Designing a minibinder against a tetracycline repressor domain

The starting design was a 92-residue minibinder modelled with two helices against its target, the C-terminal all-alpha domain of a tetracycline repressor from Actinomycetes. All structures and outcomes here were computed, and none was measured.

Target sequence: MDEAFGVDTAAVPDGSWQDRVGVLVQRMRTAIGGHPAVVPLLPVHRHRSPTVLRWTETVLGVLAEAGFAGTRRVVALRALLAYAVGAIQLEHLGPLSGSGTDAMSGLSPAEFPHLSATATDARQVGPDAEFDGGLDLLLRGLAVSSD

Starting binder sequence: MSPEAEEVLDRLKSKLWDAVFEARPDDPEAKARIDRAGEIMIRIKRLLNEGSNDVTEEEVDEFEDLLMDPDDFSDEDRDLMRAVRDYVRARR

Predicted structure:
């Protein structure tokens, strides 16, 4: 029997728990990003969507295998969801995507030295690098707290 | 927004998100269906949240056809769509 398609059902490659969580979060990003019209409807409510429930169960399983339990696992899951939802929305909805960065590039460095420098550097950060970079920072923080 | 309207919205979102997460990435028919359902859903959300009347019963019928399986259309789904139509009628 062919495996059912869904963000929760394709095999997650072996690897560190960080890699496995990363795969699951990227599947969510890819599924939502394929339908920009639905991005304003985030956040995703879990109580009536079997696919979202199965995805969440899979993430919780990966976290359990990594040693997350109790309230630590709850916080880890919520942090991952908050990051993913926020990053997807900013990628697709915000004036800070593209045109917002362009507006900031004209700021006076004397008045806004950090903003003007950051706006210049932001041109070098594509959406994949931004998403992956933020996720990596979060996963590193979660790894420290799991010890 | 009232607790009743919030529950209606949550149930509609669940139908939409299940379709999004079940869809194959290389299926243009599913993409078109989901994108259209999402457009209608945003109008339904405005109706439920702000009382706007820019969604029609025909669009609610279309939303139902796009996301609901007629072979697996539960009494709960029928009650959900009836509630949506009642909101549309009340805001005219």
């Amino acid at each position: 029997m062919d495996e059912a398609f869904g963000v929760d059902t394709a095999a997650v490659p072996d690897g560190s728990w960080q890699d496995r969580v990363g795969v699951l979060v990227q599947r969510m990003r890819t599924a939502i990003g394929g339908h920009p019209a639905v991005v304003p409807l985030l956040p995703v409510h879990r109580h009536r969507s079997p696919t979202v429930l199965r995805w969440t169960e899979t993430v919780l399983g990966v976290l359990a295998e990594a040693g997350f339990a109790g309230t630590r696992r709850v916080v880890a899951l919520r942090a991952l969801l908050a990051y993913a939802v926020g990053a997807i929305q900013l990628e697709h909805l915000g004036p800070l995507s593209g045109s917002g960065t362009d507006a900031m590039s004209g700021l006076s460095p004397a008045e806004f030295p950090h903003l003007s420098a950051t706006a210049t550097d932001a041109r070098q950060v594509g959406p994949d690098a931004e998403f992956d970079g933020g996720l990596d920072l979060l996963l590193r923080g979660l790894a420290v707290s799991s010890d | 927004m009232s607790p009743e309207a919030e529950e209606v919205l949550d149930r509609l979102k669940s139908k939409l998100w299940d379709a999004v997460f079940e869809a194959r990435p290389d299926d243009p028919e599913a993409k078109a269906r989901i994108d259209r359902a999402g457009e209608i859903m945003i109008r339904i959300k405005r109706l439920l949240n702000e009382g706007s009347n820019d969604v029609t019963e025909e669009e609610v019928d279309e939303f139902e056809d796009l996301l609901m399986d007629p072979d697996d259309f539960s009494d709960e789904d029928r009650d959900l769509m009836r509630a949506v139509r009642d909101y549309v009628r009340a805001r005219r």

On the binder's first helix, Leu16, Trp17, Val20 and Phe21 covered a largely hydrophobic target surface that included Met28, Ile32, Val38 and Val52. Binder Glu7 formed a salt bridge with target Arg48, and binder Asp18 hydrogen-bonded to target Ser49 and Thr51. The second helix lay along the target from His35 to Leu41. Each mutant was made from the best binder so far, the current lead, and compared with it.

For Phe21→Ile/Glu22→Lys/Ile42→Leu, the prediction was that binding went down. Phe21 had touched seven target residues, and the smaller isoleucine lost Ala31, Ile32 and Val44, along with a backbone hydrogen bond to target Val7. Lys22 gave up a salt bridge to target Arg54, and Leu42 lost target Pro40. Any of these losses could have contributed.

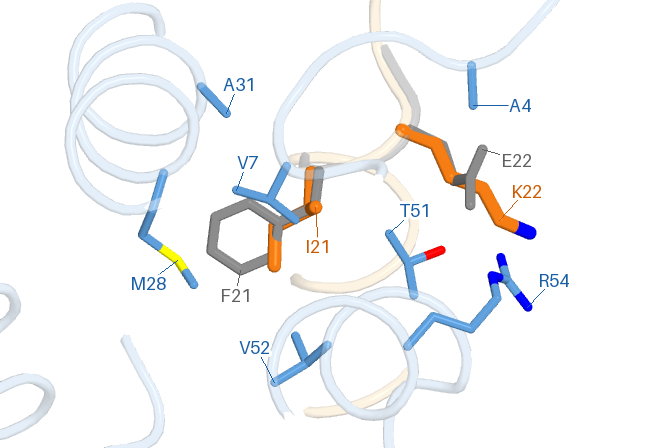
Phe21→Ile and Glu22→Lys near target Val7, Met28, Thr51 and Arg54, with old side chains gray, new ones orange and target residues blue. In every panel, a dashed line is a polar contact in that particular model; the description keeps to bonds found in a majority of the models.

With Ala23→Met/Glu39→Asp installed, the design was predicted to be an inferior binder. Met23 reached target His35, while Asp39 lost a marginal contact with target Ala37. Elsewhere, binder Asp10 lost its hydrogen bond to target His45. These modest shifts did not clearly explain the result.

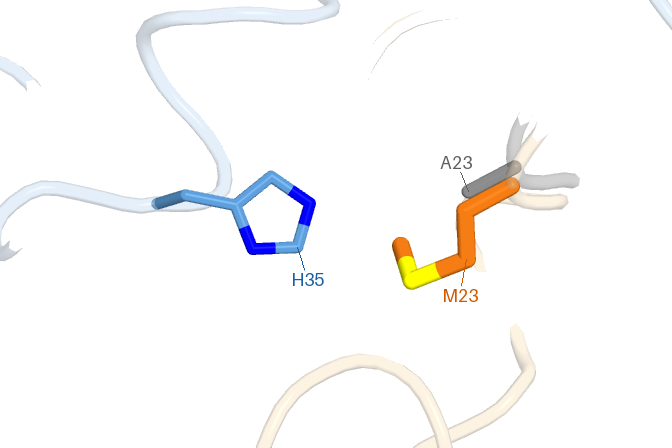
Ala23→Met beside target His35.

Leu16→Met/Phe21→Val made the binder far less potent in the model. No reliable bound arrangement emerged, so only the old contacts offered clues. Leu16 had rested on target Val38, and valine probably filled too little of the space left by the Phe21 ring.

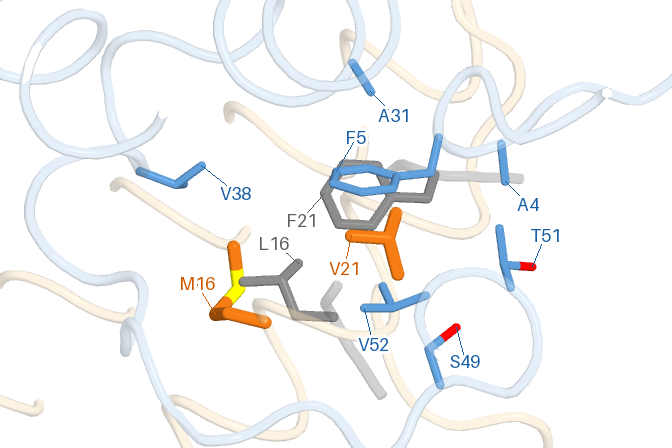
Phe21→Val and Leu16→Met with target Ala31, Val38, Thr51 and Val52.

Once Glu7→Asp/Trp17→Met/Asp35→Glu was introduced, the predicted interaction strengthened. Asp7 kept the salt bridge to target Arg48. Met17 retained target Ile32 and Val44 and exchanged Val38, Leu41 and Leu42 for Val52, perhaps because a flexible chain settled more easily than a rigid indole. The longer Glu35 traded a hydrogen bond to target His35 for one to the backbone of target Ala37. All three mutations were carried forward, with their individual effects unresolved.

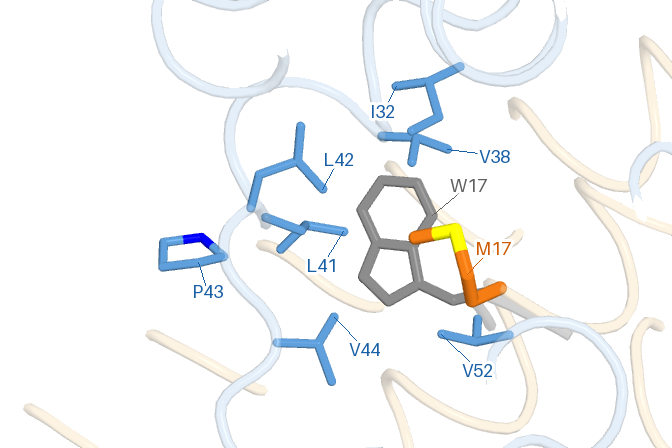
Trp17→Met among target Ile32, Val38, Leu41, Val44 and Val52.

For Glu35→Gly/Met41→Lys/Ile42→Arg, computed binding fell sharply, and the binder could not be placed with confidence. Glycine removed the side chain that had bonded to target Ala37 and may have loosened the helix. The other mutations put two positive charges where hydrophobic groups had met target Leu41, probably a poor match.

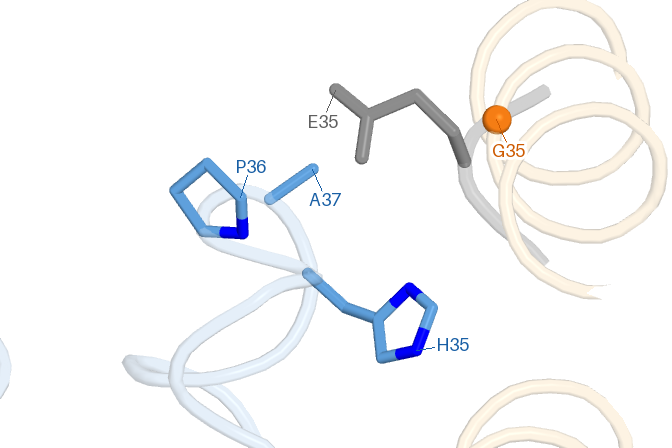
Glu35→Gly beside target His35, Pro36 and Ala37.

With Phe21→Trp/Gly38→Ile, the model gave a much poorer binder. Trp21 gained target Ala31 but lost Val52 and Val7, including the backbone hydrogen bond. Ile38 pressed against target His35, Ala37 and Val38, where glycine had hardly made contact. Binder Lys13 also lost its hydrogen bonds to the target backbone, suggesting that the added bulk had shifted the binder.

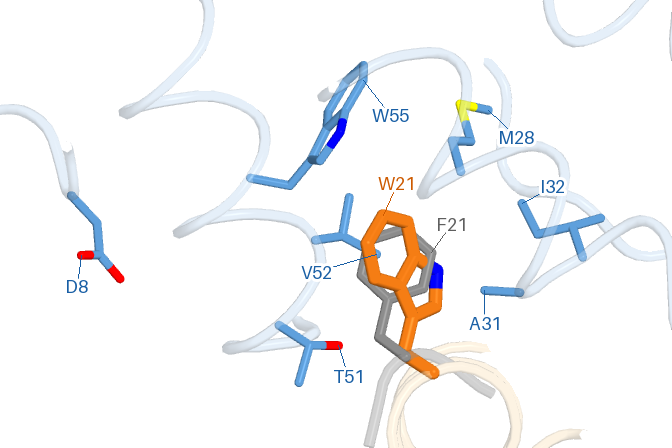
Phe21→Trp among target Met28, Ala31, Thr51 and Trp55.

Arg11→Lys/Arg24→Tyr lowered the binder's expected potency. Arg11 had lain against target Arg48 despite their like charges, as the flat ends of arginines can, whereas lysine only grazed it. Position 24 moved from target Phe5 to Ala4, possibly a less useful surface.

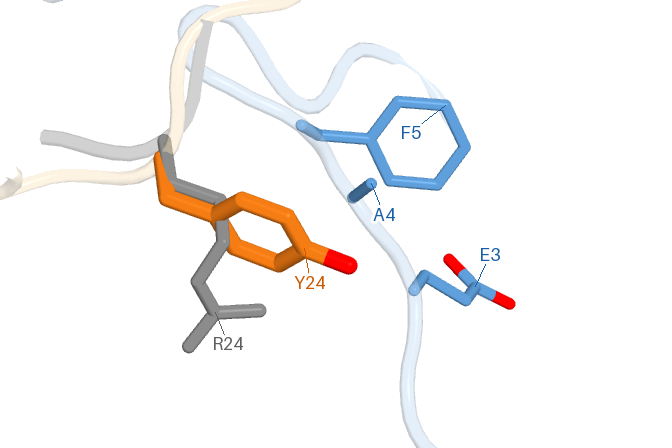
Arg24→Tyr near target Glu3, Ala4 and Phe5.

Once Ile34→Leu/Gly38→Leu/Ile42→Phe was in place, the modelled interaction weakened greatly, leaving no dependable pose. The isoleucines had packed against target His35 and Leu41, with Gly38 between them near target Ala37. The replacements were all hydrophobic, so shape and crowding were the likelier problems.

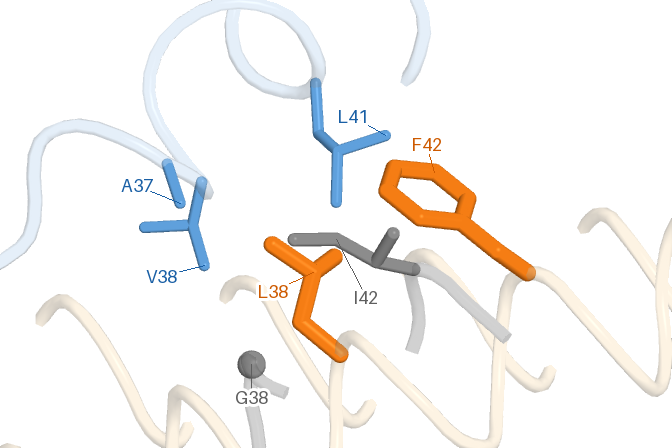
Gly38→Leu and Ile42→Phe facing target Ala37, Val38 and Leu41.

The prediction for Asp7→Gln/Asp10→Gly/Arg11→Glu was reduced binding. Neutral Gln7 lost the salt bridge to target Arg48, and Gly10 lost contact with target His45. Glu11 might have supplied a replacement charge pair, but it scarcely reached that arginine. Opposite charges also need suitable geometry.

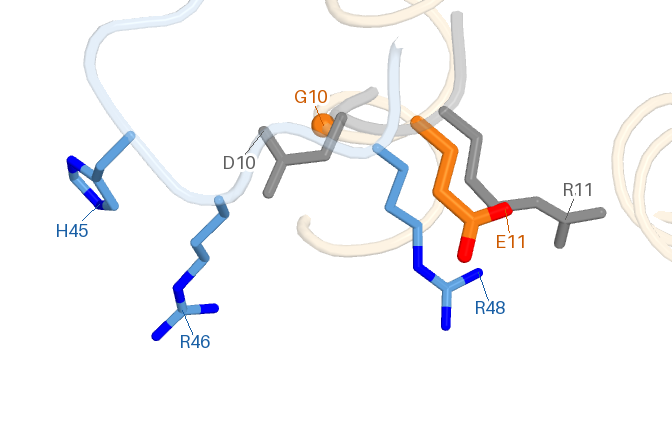
Arg11→Glu and Asp10→Gly near target His45, Arg46 and Arg48.

Carrying Arg11→Gln/Lys13→Ile/Gly38→Arg, the design was predicted to be a far inferior binder, with no settled placement. Lys13 had hydrogen-bonded to the backbone of target Leu41 and Pro43, which an isoleucine side chain cannot do. Crowding by Arg38 and the loss of Arg11 from beside target Arg48 may have added to the cost.

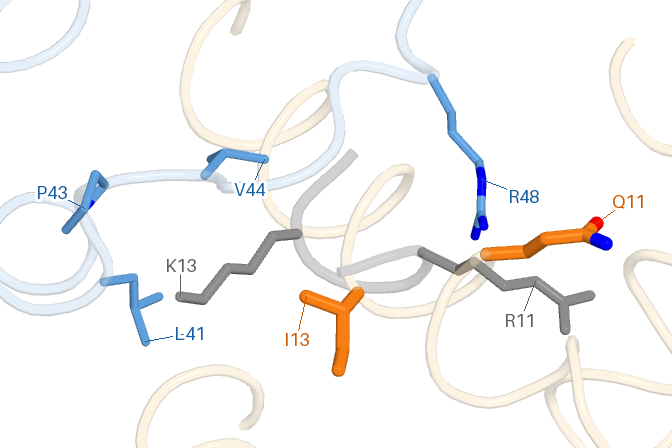
Lys13→Ile and Arg11→Gln laid onto the earlier design's pose, with target Leu41, Pro43, Val44 and Arg48.

Met41→Ala/Lys45→Gln/Asn49→Arg made the binder more potent in the model. Ala41 still touched target Leu41, and Gln45 now packed there too, where lysine had barely reached. Binder Ile42 regained target Pro40, while position 49 had no steady contact before or after. Smaller, uncharged groups may have let the second helix sit more snugly. This mutant became the current lead.

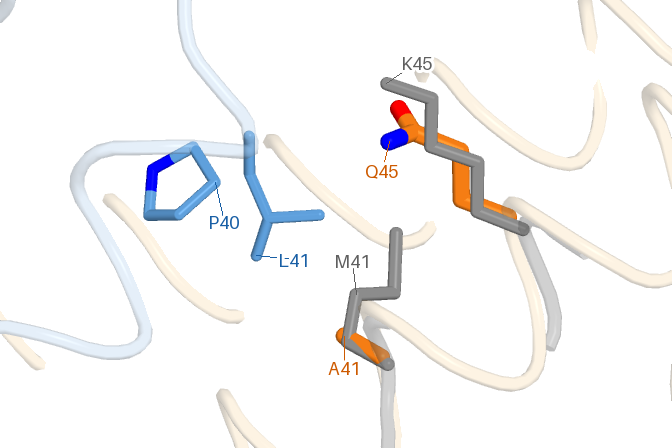
Lys45→Gln and Met41→Ala beside target Pro40 and Leu41.

Once Asp7→Glu/Phe21→Asp was introduced, the predicted interaction weakened drastically, and the pose became uncertain. Glutamate at position 7 had paired with target Arg48 in the starting design, so suspicion fell on Asp21. It put a charge among target Met28, Ile32, Val52 and Trp55, where shedding its water would be costly.

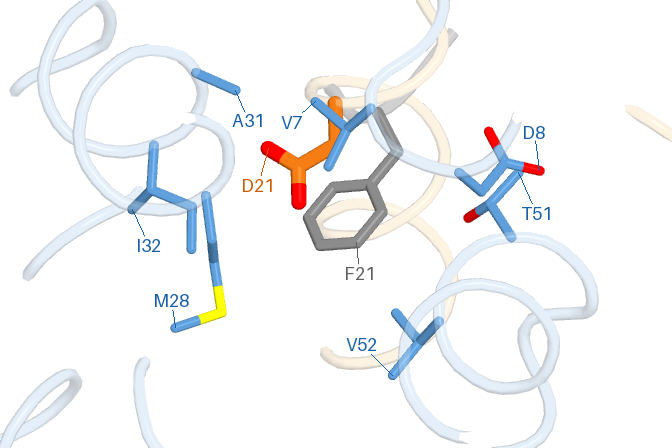
Phe21→Asp laid onto the earlier design's pose, among target Val7, Met28, Ile32 and Val52.

For Asp10→Trp/Phe21→Ser/Arg24→Trp, computed binding dropped steeply, with no trustworthy complex. Small, polar serine probably left the phenylalanine's pocket unfilled. The tryptophans, replacing peripheral residues near target Arg46 and Phe5, evidently did not compensate.

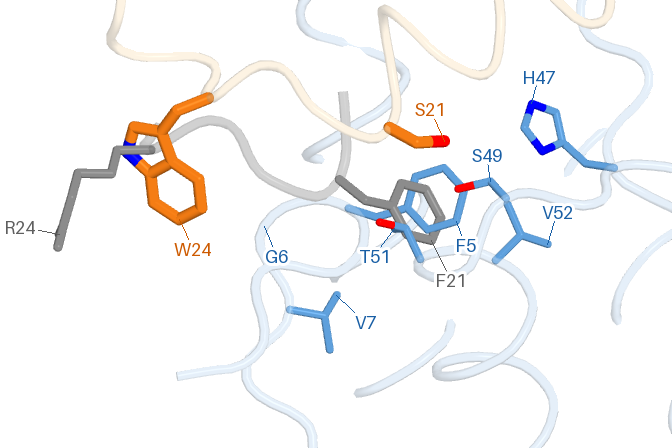
Phe21→Ser and Arg24→Trp with target Phe5, Val7, Thr51 and Val52.

With Phe21→Arg/Ile34→Ala/Glu35→Asp installed, the model gave a much worse binder and could not position it reliably. Arginine brought charge to the ring's hydrophobic site. Both second-helix mutations shortened side chains, which may have cost the packing on target His35 and the hydrogen bond to target Ala37.

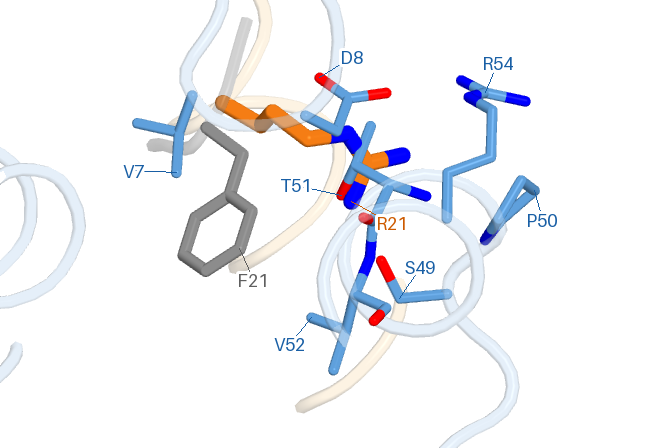
Phe21→Arg laid onto the earlier design's pose, near target Val7, Asp8, Thr51 and Val52.

Glu22→Lys/Ile42→Gln raised the binder's expected potency. Lys22 lay against target Thr51, as glutamate had. Gln42 kept the packing on target Pro40 and Leu41, and its amide added a hydrogen bond to the backbone of target Ala37. That bond was a plausible source of the gain, although neither mutation was tested alone. Both were kept, including Lys22, which had earlier appeared in a losing mutant.

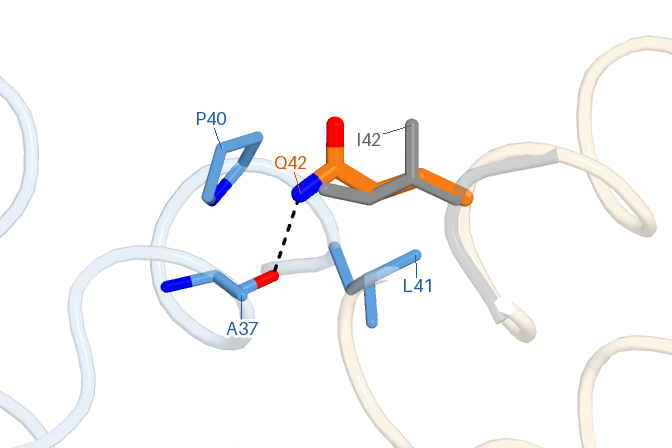
Ile42→Gln beside target Ala37, Pro40 and Leu41.

After Asp10→Pro/Gln45→Leu, the modelled interaction weakened. Pro10 packed on target Arg46, which aspartate had only brushed, but proline lacks the backbone NH that a helix needs and may have strained it. Leu45 hardly touched target Leu41, and binder Ala41 lost that contact too.

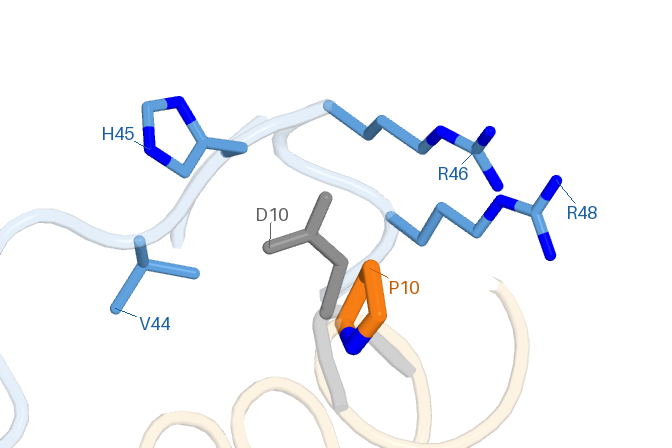
Asp10→Pro near target Val44, His45, Arg46 and Arg48.

For Leu16→Asp/Ala23→Glu/Lys31→Arg, the prediction was a large fall in binding, without a credible pose. Aspartate replaced a hydrophobic partner of target Val38 with a charge, a likely penalty. The effects of Glu23, near target Phe5, and Arg31, at a position that had touched target His35, could not be separated from it.

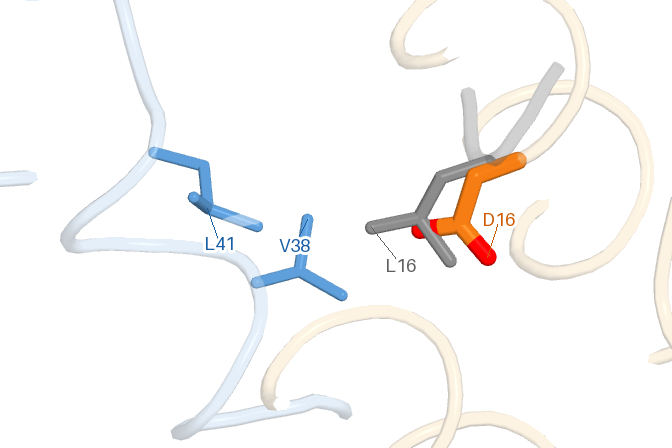
Leu16→Asp laid onto the earlier design's pose, beside target Val38 and Leu41.

With Leu16→Tyr/Ile34→Gly/Gln42→Leu, the design was predicted to be a far poorer binder, and its placement was unreliable. Tyrosine may have fitted badly against target Val38. Glycine removed the side chain that met target His35, and leucine could not make the glutamine's hydrogen bond to target Ala37.

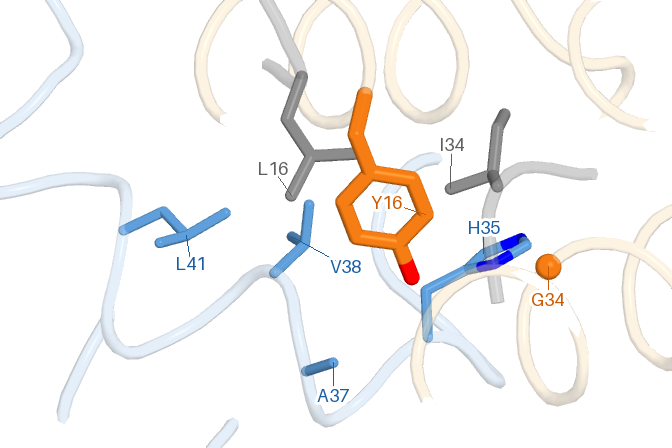
Leu16→Tyr and Ile34→Gly with target His35, Ala37, Val38 and Leu41.

The best design overall carried Glu7→Asp/Trp17→Met/Glu22→Lys/Asp35→Glu/Met41→Ala/Ile42→Gln/Lys45→Gln/Asn49→Arg. It was predicted to bind far better than the starting design, with a confidently modelled interface.

Final binder sequence: MSPEAEDVLDRLKSKLMDAVFKARPDDPEAKARIERAGEIAQRIQRLLREGSNDVTEEEVDEFEDLLMDPDDFSDEDRDLMRAVRDYVRARR

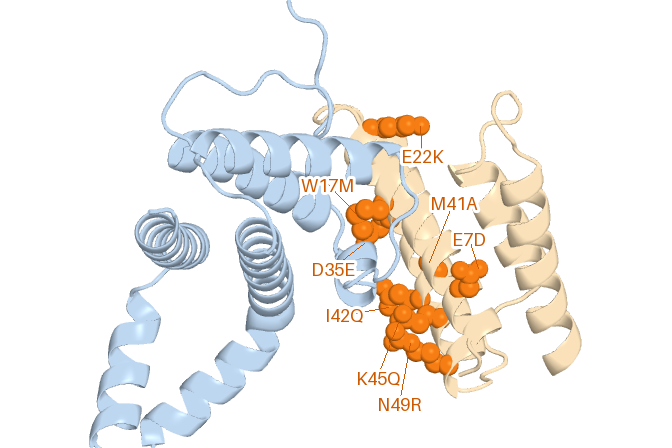
The whole final complex, with the target pale blue, the binder pale orange and side chains that differ from the start as orange spheres.

Because mutations came in groups, the lessons for single positions remained inferences. The predictions favored a hydrophobic core of binder Leu16, Met17, Val20 and Phe21 over target Met28, Ile32, Val38, Val52 and Trp55. Every mutant that replaced Phe21 did worse, whether the substitute was smaller, larger or charged. The same held for replacements of binder Leu16, and of binder Ile34 against target His35.

Around that core, the predictions favored polar groups with definite partners: an acid at binder position 7 for target Arg48, Asp18 for target Ser49 and Thr51, Lys13 for the backbone of target Leu41, and Glu35 and Gln42 for the backbone of target Ala37. Alanine at binder position 41 and glutamine at 45 suited target Leu41. The changes to avoid appeared to be charge in the core, bulk at binder Gly38, and new glycines or prolines within the contacting helices.